# An antibody Fv against Georgenia glutaredoxin

Target, glutaredoxin from Georgenia: MTTRITIVTTPVCHFQEEVRQTLDALARDYPLEVREVALDSREGHALVNAHRPAMMPLVLVDDVYLSEGPLARRSLEGLLLARHEAVPAGR

Starting Fv, numbered sequentially along each chain: VH: QVQLVESGPALVKPTQTLTLTCSFSGFSLSTSGIFVSWIRQPPGKALEWLALIFSKDRKDYSSSLKTRLTISKDTSKSQVVLTMTNMDPVDTATYYCARSDLSTAAGLGGFELWGRGTLVTVSS VL: QPVLTQPPSASGTPGQRVTISCSGSSSDLEDLFVSWYQQVPGTAPKLLIYGKDERPSGVPDRFSGSKSATSASLAISGLQSEDEADYYCAAFDFSDDILVVFGGGTKLTVL

The predicted pose of the binder on its target:
């Protein structure tokens, strides 16, 4: 089962590179497909209008809102563990 | 068609152990990311989540009731079983089983499918 | 374990917009998956909103959801008599052990 991540990006954003790096790291442990959508595209505008984030980047998991600004890494990793029925570390 | 059906209704005496069976059809609990939960509701009161079980036997329990609950499954019978020890009159409630499927959008943080519920009465 | 607080009751007249709040005792819903359920008396709960602001197929668009760092809201516009029901928020926490918590429920009266 492949999890699809959409990140809506801007040309300059404080959190964006950190979010990319975190998603790249998770992709090594889980089957992820990450796509980037520019805010100034038709799809980017539609996503921002639908979810109305106060911060960028906007991140969706399987087209469902996950986070804006900093990545909700613990929540995403916990979801991936549960989806693939892995045991959390230290458990 | 996809459905869940709870066993019962049940009449239980205080201190006895409750066993409830959720029988399901139209899906398999052998697919990764599907889990079945038990939720209860005392008459006129709020919903309370109790426990969940995944196809690969990962289990999680309500922290306040953890010592009284055991959840298990029988994949060949398409059943999930909840056992709750030391029943008390305050445990009188409608008990529901419900499904979440983490492979679908609606299953991301939702119970998209519910049984009709079964009344469990605890009285002396 | 977090506690989700809802007002015990809400009311409105047909055609009005009603909002039901859901706030967390430990202050942060930001990392949680929030959903809403409608329960007509005598029936099982029905999923109404998931993923903060998504509606399952068959749920009218007059139902909408929102979430902030500390609270979530369900809004019902164009209130109808069949909307009279109990409404529950729930939060799923996948961070460690999976935990699910329901709010206390809100009884909505129409007229």
């Amino acid at each position: 089962m492949t999890t699809r991540i959409t990140i809506v990006t801007t040309p300059v954003c404080h959190f964006q590179e950190e979010v990319r790096q975190t998603l790249d790291a998770l992709a090594r442990d889980y089957p992820l497909e990450v796509r980037e959508v520019a805010l100034d595209s038709r799809e980017g505008h539609a996503l921002v209008n639908a979810h109305r984030p106060a911060m960028m980047p906007l991140v969706l998991v399987d087209d469902v809102y996950l986070s804006e600004g900093p990545l909700a890494r613990r929540s995403l990793e916990g979801l991936l563990l549960a989806r693939h029925e892995a045991v959390p570390a230290g458990r | 068609q996809v459905q869940l059906v709870e066993s019962g209704p049940a009449l239980v005496k205080p201190t006895q152990t409750l066993t409830l069976t959720c029988s399901f059809s139209g899906f398999s609990l052998s697919t990764s990311g599907i889990f079945v939960s038990w939720i209860r509701q005392p008459p006129g009161k709020a919903l309370e989540w109790l426990a969940l079980i995944f196809s690969k036997d990962r289990k999680d329990y309500s922290s306040s009731l953890k010592t009284r609950l055991t959840i298990s499954k029988d994949t060949s019978k398409s059943q999930v079983v909840l056992t709750m020890t030391n029943m008390d009159p305050v445990d009188t409630a409608t008990y529901y089983c419900a499904r979440s499927d983490l492979s679908t959008a609606a299953g991301l943080g939702g119970f998209e499918l519910w049984g009709r519920g079964t009344l469990v009465t605890v009285s002396s | 374990q977090p506690v989700l607080t809802q007002p015990p009751s809400a009311s409105g007249t047909p055609g009005q917009r009603v909002t039901i709040s859901c706030s967390g005792s430990s202050s942060d819903l930001e990392d949680l998956f929030v959903s809403w359920y409608q329960q007509v008396p005598g029936t099982a709960p029905k999923l109404l909103i998931y993923g903060k602001d998504e509606r399952p197929s068959g749920v009218p668009d007059r139902f909408s959801g929102s979430k902030s760092a500390t609270s979530a809201s369900l809004a019902i516009s164009g209130l109808q008599s069949e909307d009279e029901a109990d409404y529950y928020c729930a939060a799923f926490d996948f961070s460690d052990d999976i935990l699910v918590v329901f709010g206390g429920g809100t009884k909505l009266t129409v007229l």

Every structure and every effect on binding described here is computed, not measured.

## VH G33E + VH R58V + VL F94Y

Predicted affinity falls sharply against the starting design, and the mutant cannot be placed reliably on the target. Originally, the VH Gly33 backbone hydrogen-bonds to target Glu85, VH Arg58 is peripheral, and VL Phe94 lies against target Gly78, Leu79 and Ala82. A carboxylate near Glu85 or a hydroxyl on that nonpolar patch could be costly, but the effects cannot be separated.

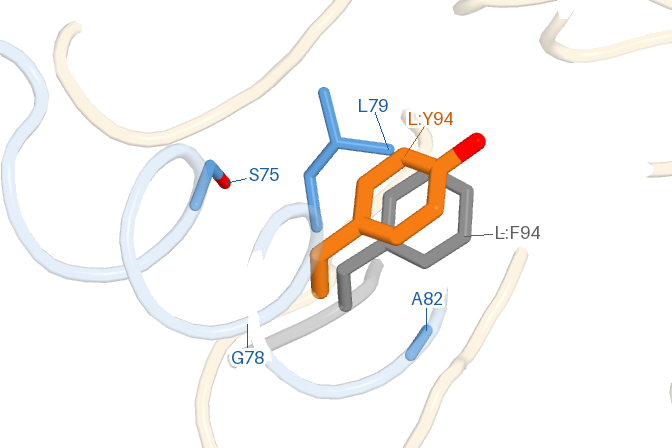
VL F94Y near target Gly78, Leu79 and Ala82, with the old side chain gray, the new one orange and target residues blue. These views use one predicted model apiece and draw its polar contacts as dashes; the discussion ignores those that don't recur across predictions.

## VH D57N + VL D97E

Predicted affinity is essentially unchanged, so the starting design stays. VH residue 57 only grazes target Glu85, whether charged or neutral. In CDR-L3, Glu97 loses the salt bridge that Asp97 makes with target Arg91, suggesting that this pairing contributes little.

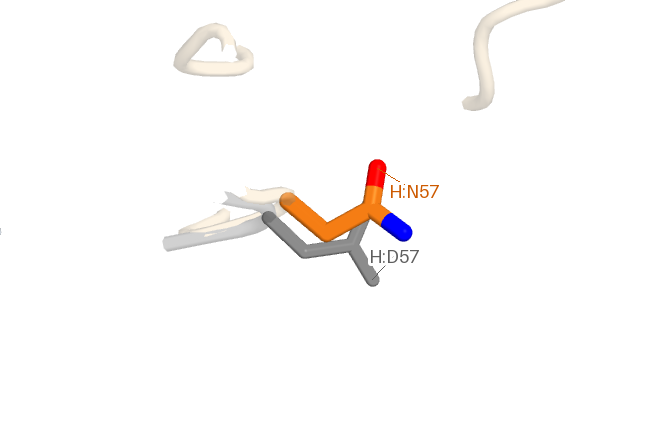
VH D57N, with no target residue near enough to draw.

## VL S95L

This mutant is about as likely to bind, by the model, and is not kept. Serine touches target Arg74, while leucine also reaches Glu77 and Gly78. Neighboring VL Phe94 loses target Leu79, however, which may offset the added surface.

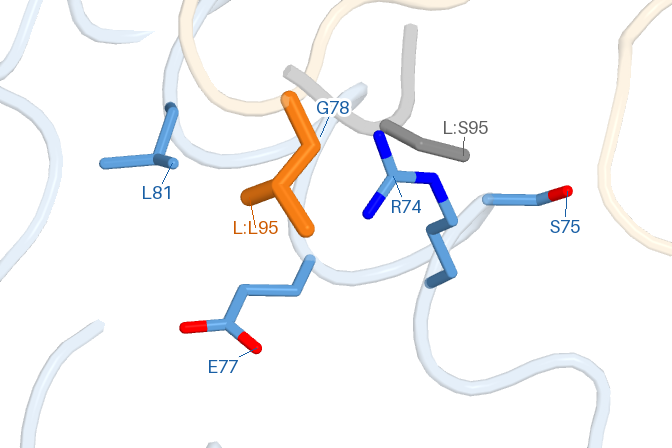
VL S95L beside target Arg74, Glu77 and Gly78.

## VH G33S + VH L102A + VH L108D

Predicted affinity decreases greatly, with no dependable model of the complex. In the starting CDR-H3, Leu102 covers target Leu79, Ala82 and Arg83, and Leu108 meets target Val64 and Leu79. Shortening one leucine and charging the other plausibly strips this patch of hydrophobic partners, although replacing VH Gly33 may also matter.

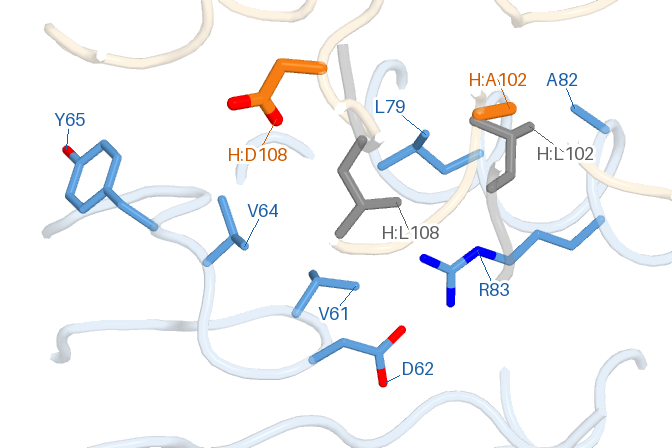
VH L102A + VH L108D around target Val64, Leu79, Ala82 and Arg83.

## VL D96L + VL L99Y

Predicted affinity holds roughly level, and neither substitution is retained. VL Leu96 gives up the aspartate's salt bridge to target Arg74, while VL residue 99 makes no lasting contact in either form. This ion pair also seems dispensable, perhaps because water competes well for exposed charges.

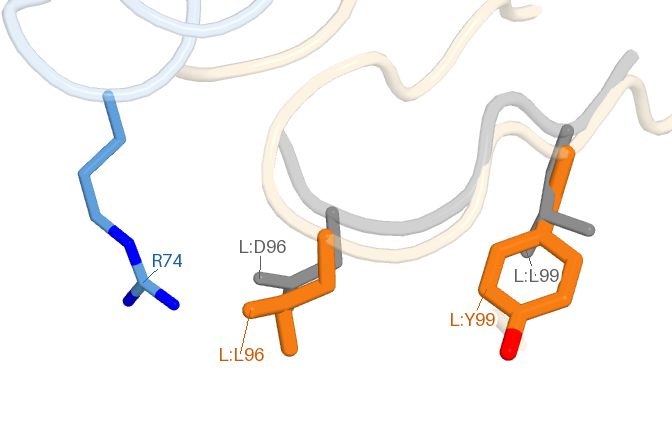
VL D96L + VL L99Y, shown with target Arg74.

## VH S55D + VH R58K

The mutant is far less likely to bind, by the model, and its orientation is uncertain. In the starting CDR-H2, Ser55 hydrogen-bonds to target Glu85, so aspartate would bring like charges together. That seems a likelier cause than the conservative change at outlying VH Arg58, though neither is tested alone.

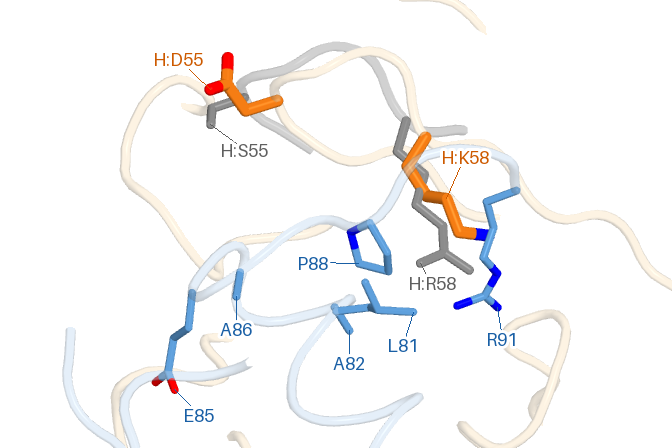
VH S55D + VH R58K near target Ala82, Glu85 and Ala86.

## VH I34V + VH G107A

Predicted affinity rises, making this the best design so far. VH residue 34 still only brushes target Glu85, and VH residue 107 has no persistent contact before or after. Nearby VH Ala105 gains target Asp62. Alanine is less flexible than glycine and may steady CDR-H3, but the contacts do not settle the cause.

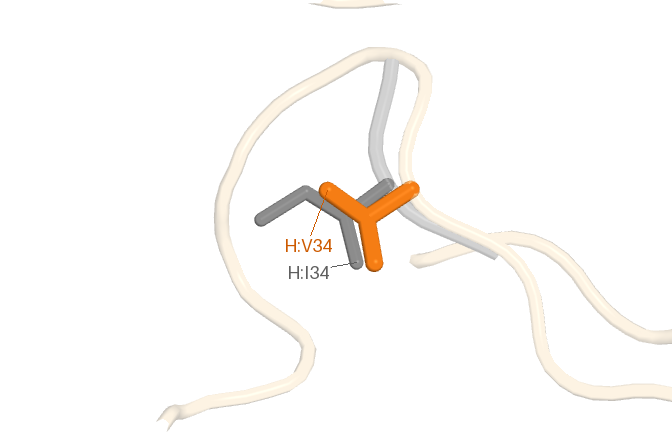
VH I34V, with no target residue within drawing distance.

## VH A106G + VL S95L

Predicted affinity decreases relative to the new best design. VL Leu95 again spans target Arg74, Glu77 and Gly78, while VL Phe94 loses target Leu79 and VL Asp53 loses its hydrogen bond to target His51. VH residue 106 has no stable contact either way, though glycine could loosen its loop.

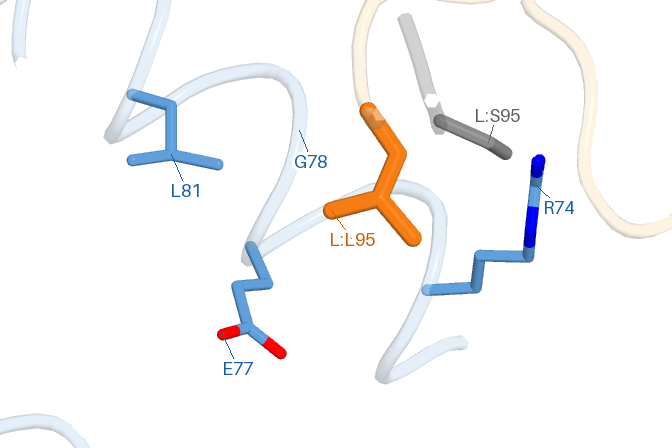
VL S95L facing target Arg74, Glu77 and Gly78.

## VH L108F + VL D53T + VL E54D

Predicted affinity falls. VH Phe108 keeps the leucine's contacts with target Val64 and Leu79 and adds Val61 and Arg83. In CDR-L2, Asp54 still touches target Val64, but Thr53 lacks the hydrogen bond to target His51. That loss, or a poor fit of the ring, may outweigh the wider coverage.

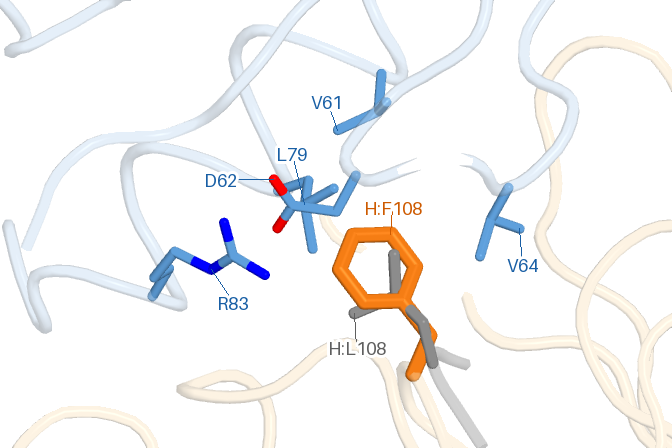
VH L108F among target Val61, Val64, Leu79 and Arg83.

## VH G109V

Predicted affinity increases, and this mutant becomes the best design so far. Glycine has no regular contact, and valine only skims target Leu79, but the surrounding CDR-H3 contacts shift. The backbones of VH Ser103 and Ala106 gain hydrogen bonds to target Arg83 and Asp62, respectively, while VH Leu108 leaves target Val64. The branched side chain probably helps by shaping the loop.

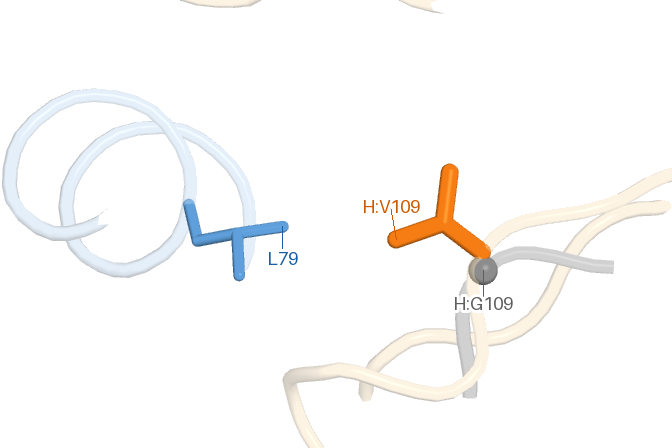
VH G109V next to target Leu79.

## VL V100L

The model makes this mutant less likely to bind. Neither side chain engages the target consistently, yet VL Phe94, in the same loop, loses target Leu79. An indirect disturbance of CDR-L3 is a possible explanation.

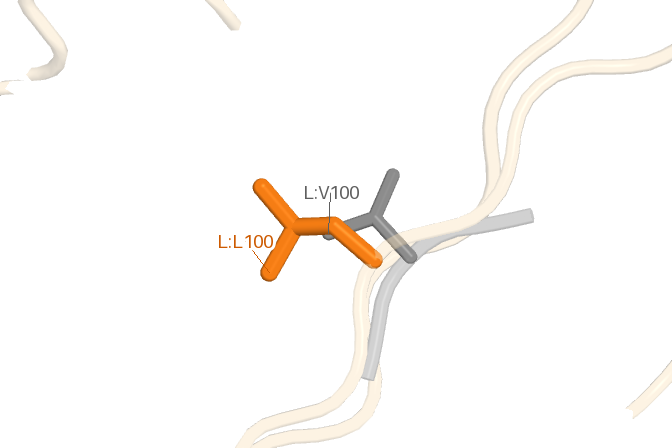
VL V100L, too far from the target for any of its residues to appear.

## VH A107I + VL E30D + VL E54Y

Predicted affinity rises, giving a new best design so far. VH Ala107 has by now come to touch target Val61 and Val64, and isoleucine extends this to Asp62, Leu79 and Arg83. VL Tyr54 rests against target Val64, which the glutamate only grazed, while VL Asp30 gives up faint contacts with target Pro70 and Ala72. Fuller coverage of the nonpolar patch is a reasonable explanation, though no substitution is isolated.

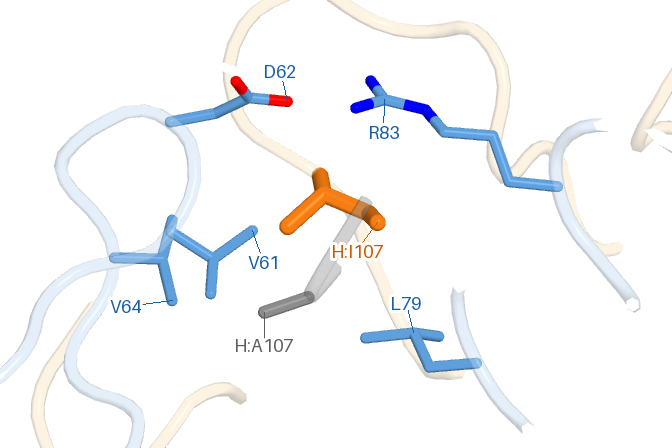
VH A107I against target Val61, Asp62, Val64, Leu79 and Arg83.

## VH L102R

Predicted affinity falls steeply. Leucine contacts target Leu79, Ala82 and Arg83 and hydrogen-bonds to Arg83 through its backbone. Arginine keeps only the contact with Arg83, another positive residue. Lost hydrophobic burial and charge repulsion probably both contribute.

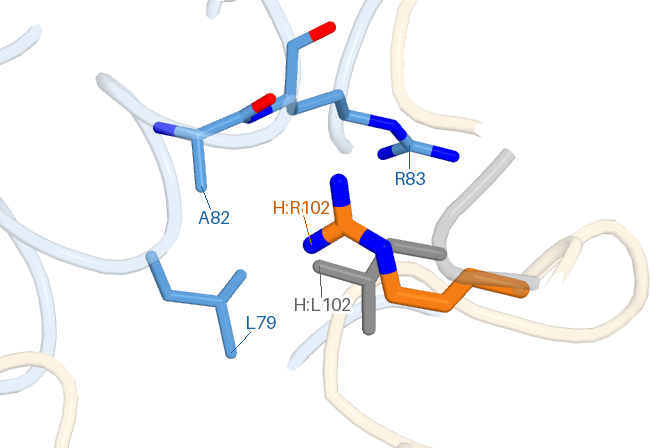
VH L102R by target Leu79, Ala82 and Arg83.

## VH D57E + VL G51Y

A large decrease in predicted affinity follows. VH residue 57 remains marginal to target Glu85. VL Tyr51 presses against target Val64 and Tyr65, which glycine scarcely reaches, and hydrogen-bonds to the target Leu66 backbone. Meanwhile VH Ile107 loses target Asp62 and Arg83, so the ring may crowd CDR-H3 despite its own new contacts.

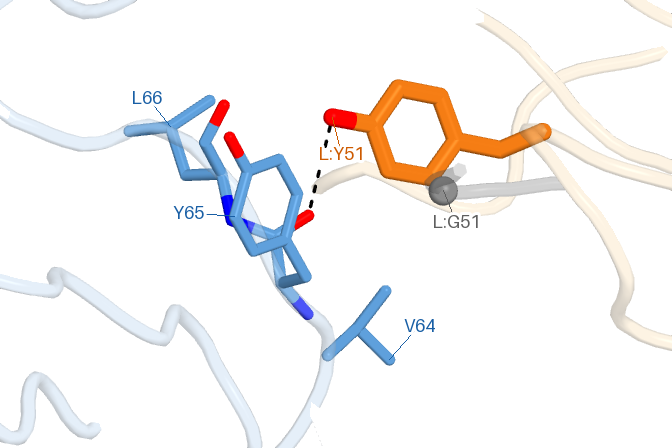
VL G51Y alongside target Val64, Tyr65 and Leu66.

## VH A105P + VH L108I + VL S95L

Predicted affinity decreases. VH Pro105 meets target Asp62 more fully than alanine, VH residue 108 stays disengaged, and VL Leu95 again adds target Glu77 and Gly78. However, VH Leu102 loses side-chain contact with target Arg83, and VL Phe33 loses target Leu66. Gains at the edge may be costing central contacts.

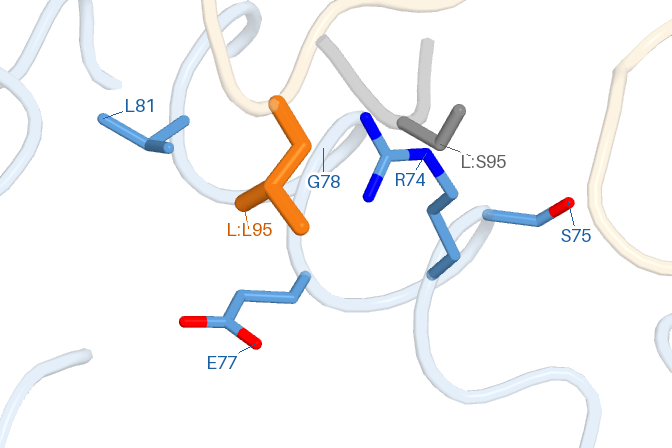
VL S95L close to target Arg74, Glu77 and Gly78.

## VH A106G + VL Y54E

By the model, binding becomes less likely. VH residue 106 stays at the fringe of target Asp62 and Val64, and VL Glu54 still touches Val64. VH Ser32 loses its hydrogen bond to the target His84 backbone. A looser CDR-H3, or a carboxylate replacing a ring beside valine, could account for the decline.

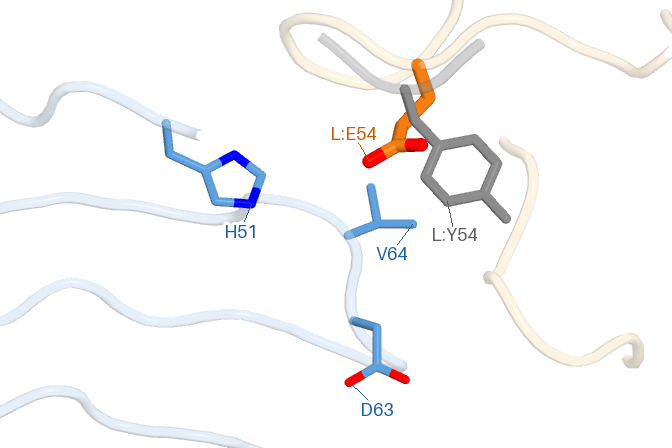
VL Y54E near target His51, Asp63 and Val64.

## VL Y54E + VL S95L

Predicted affinity falls here too. VL Glu54 keeps target Val64, VL Leu95 broadens its contact around target Arg74, and VL Asp93 gains a salt bridge to that arginine. Yet VL Tyr50 loses target Val64, and VH Ile107 loses target Arg83. The result is consistent with a preference for tyrosine at VL 54, although both reversions include a second substitution.

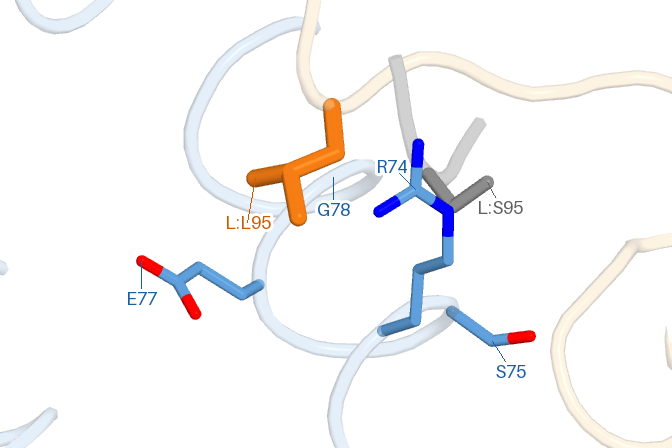
VL S95L adjoining target Arg74, Ser75, Glu77 and Gly78.

## The final design

The best design overall carries VH I34V + VH G107I + VH G109V + VL E30D + VL E54Y. Its predicted affinity is far higher than that of the starting design, and its interface is modelled with confidence.

Final sequence: VH: QVQLVESGPALVKPTQTLTLTCSFSGFSLSTSGVFVSWIRQPPGKALEWLALIFSKDRKDYSSSLKTRLTISKDTSKSQVVLTMTNMDPVDTATYYCARSDLSTAAILVGFELWGRGTLVTVSS VL: QPVLTQPPSASGTPGQRVTISCSGSSSDLDDLFVSWYQQVPGTAPKLLIYGKDYRPSGVPDRFSGSKSATSASLAISGLQSEDEADYYCAAFDFSDDILVVFGGGTKLTVL

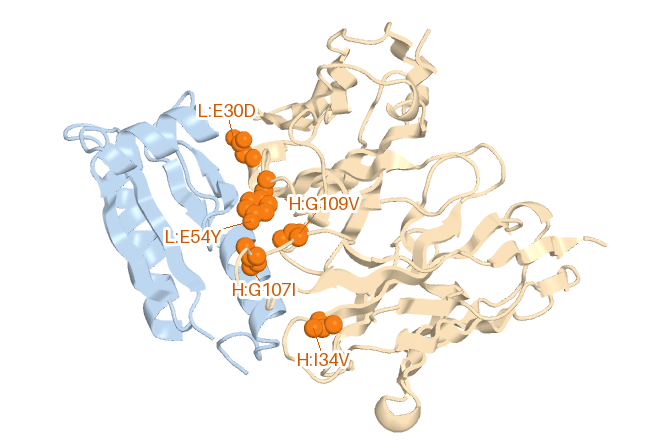
The final complex, with the target pale blue, the binder pale orange and side chains that differ from the start as orange spheres.

## What the target wants from a binder

The predictions favor hydrophobic coverage of target Leu79 and Ala82, on a helix, and Val61 and Val64, on the adjacent strands. VH Leu102 has the clearest individual support. The best design surrounds it with isoleucine at VH 107 and aromatic rings at VH 54 and VL 33, 50, 54 and 94. Valine at VH 109 appears to help through loop shape.

Polar recognition centers on target Arg83, His84 and Glu85, which hydrogen-bond with VH Ser32 and the backbones of VH Gly33, Lys56, Leu102 and Thr104. VL Lys52 and Asp53 supply charged partners for target Glu68 and His51, whereas the CDR-L3 salt bridges seem optional.

The model disfavors arginine at VH 102. With less certainty, because they come in combinations, it also disfavors acidic residues facing target Glu85 or the hydrophobic patch, replacement of VH Gly33, bulk at VL 51 and glycine at VH 106. Extra contacts at the rim, such as those of VL Leu95, bring no predicted gain.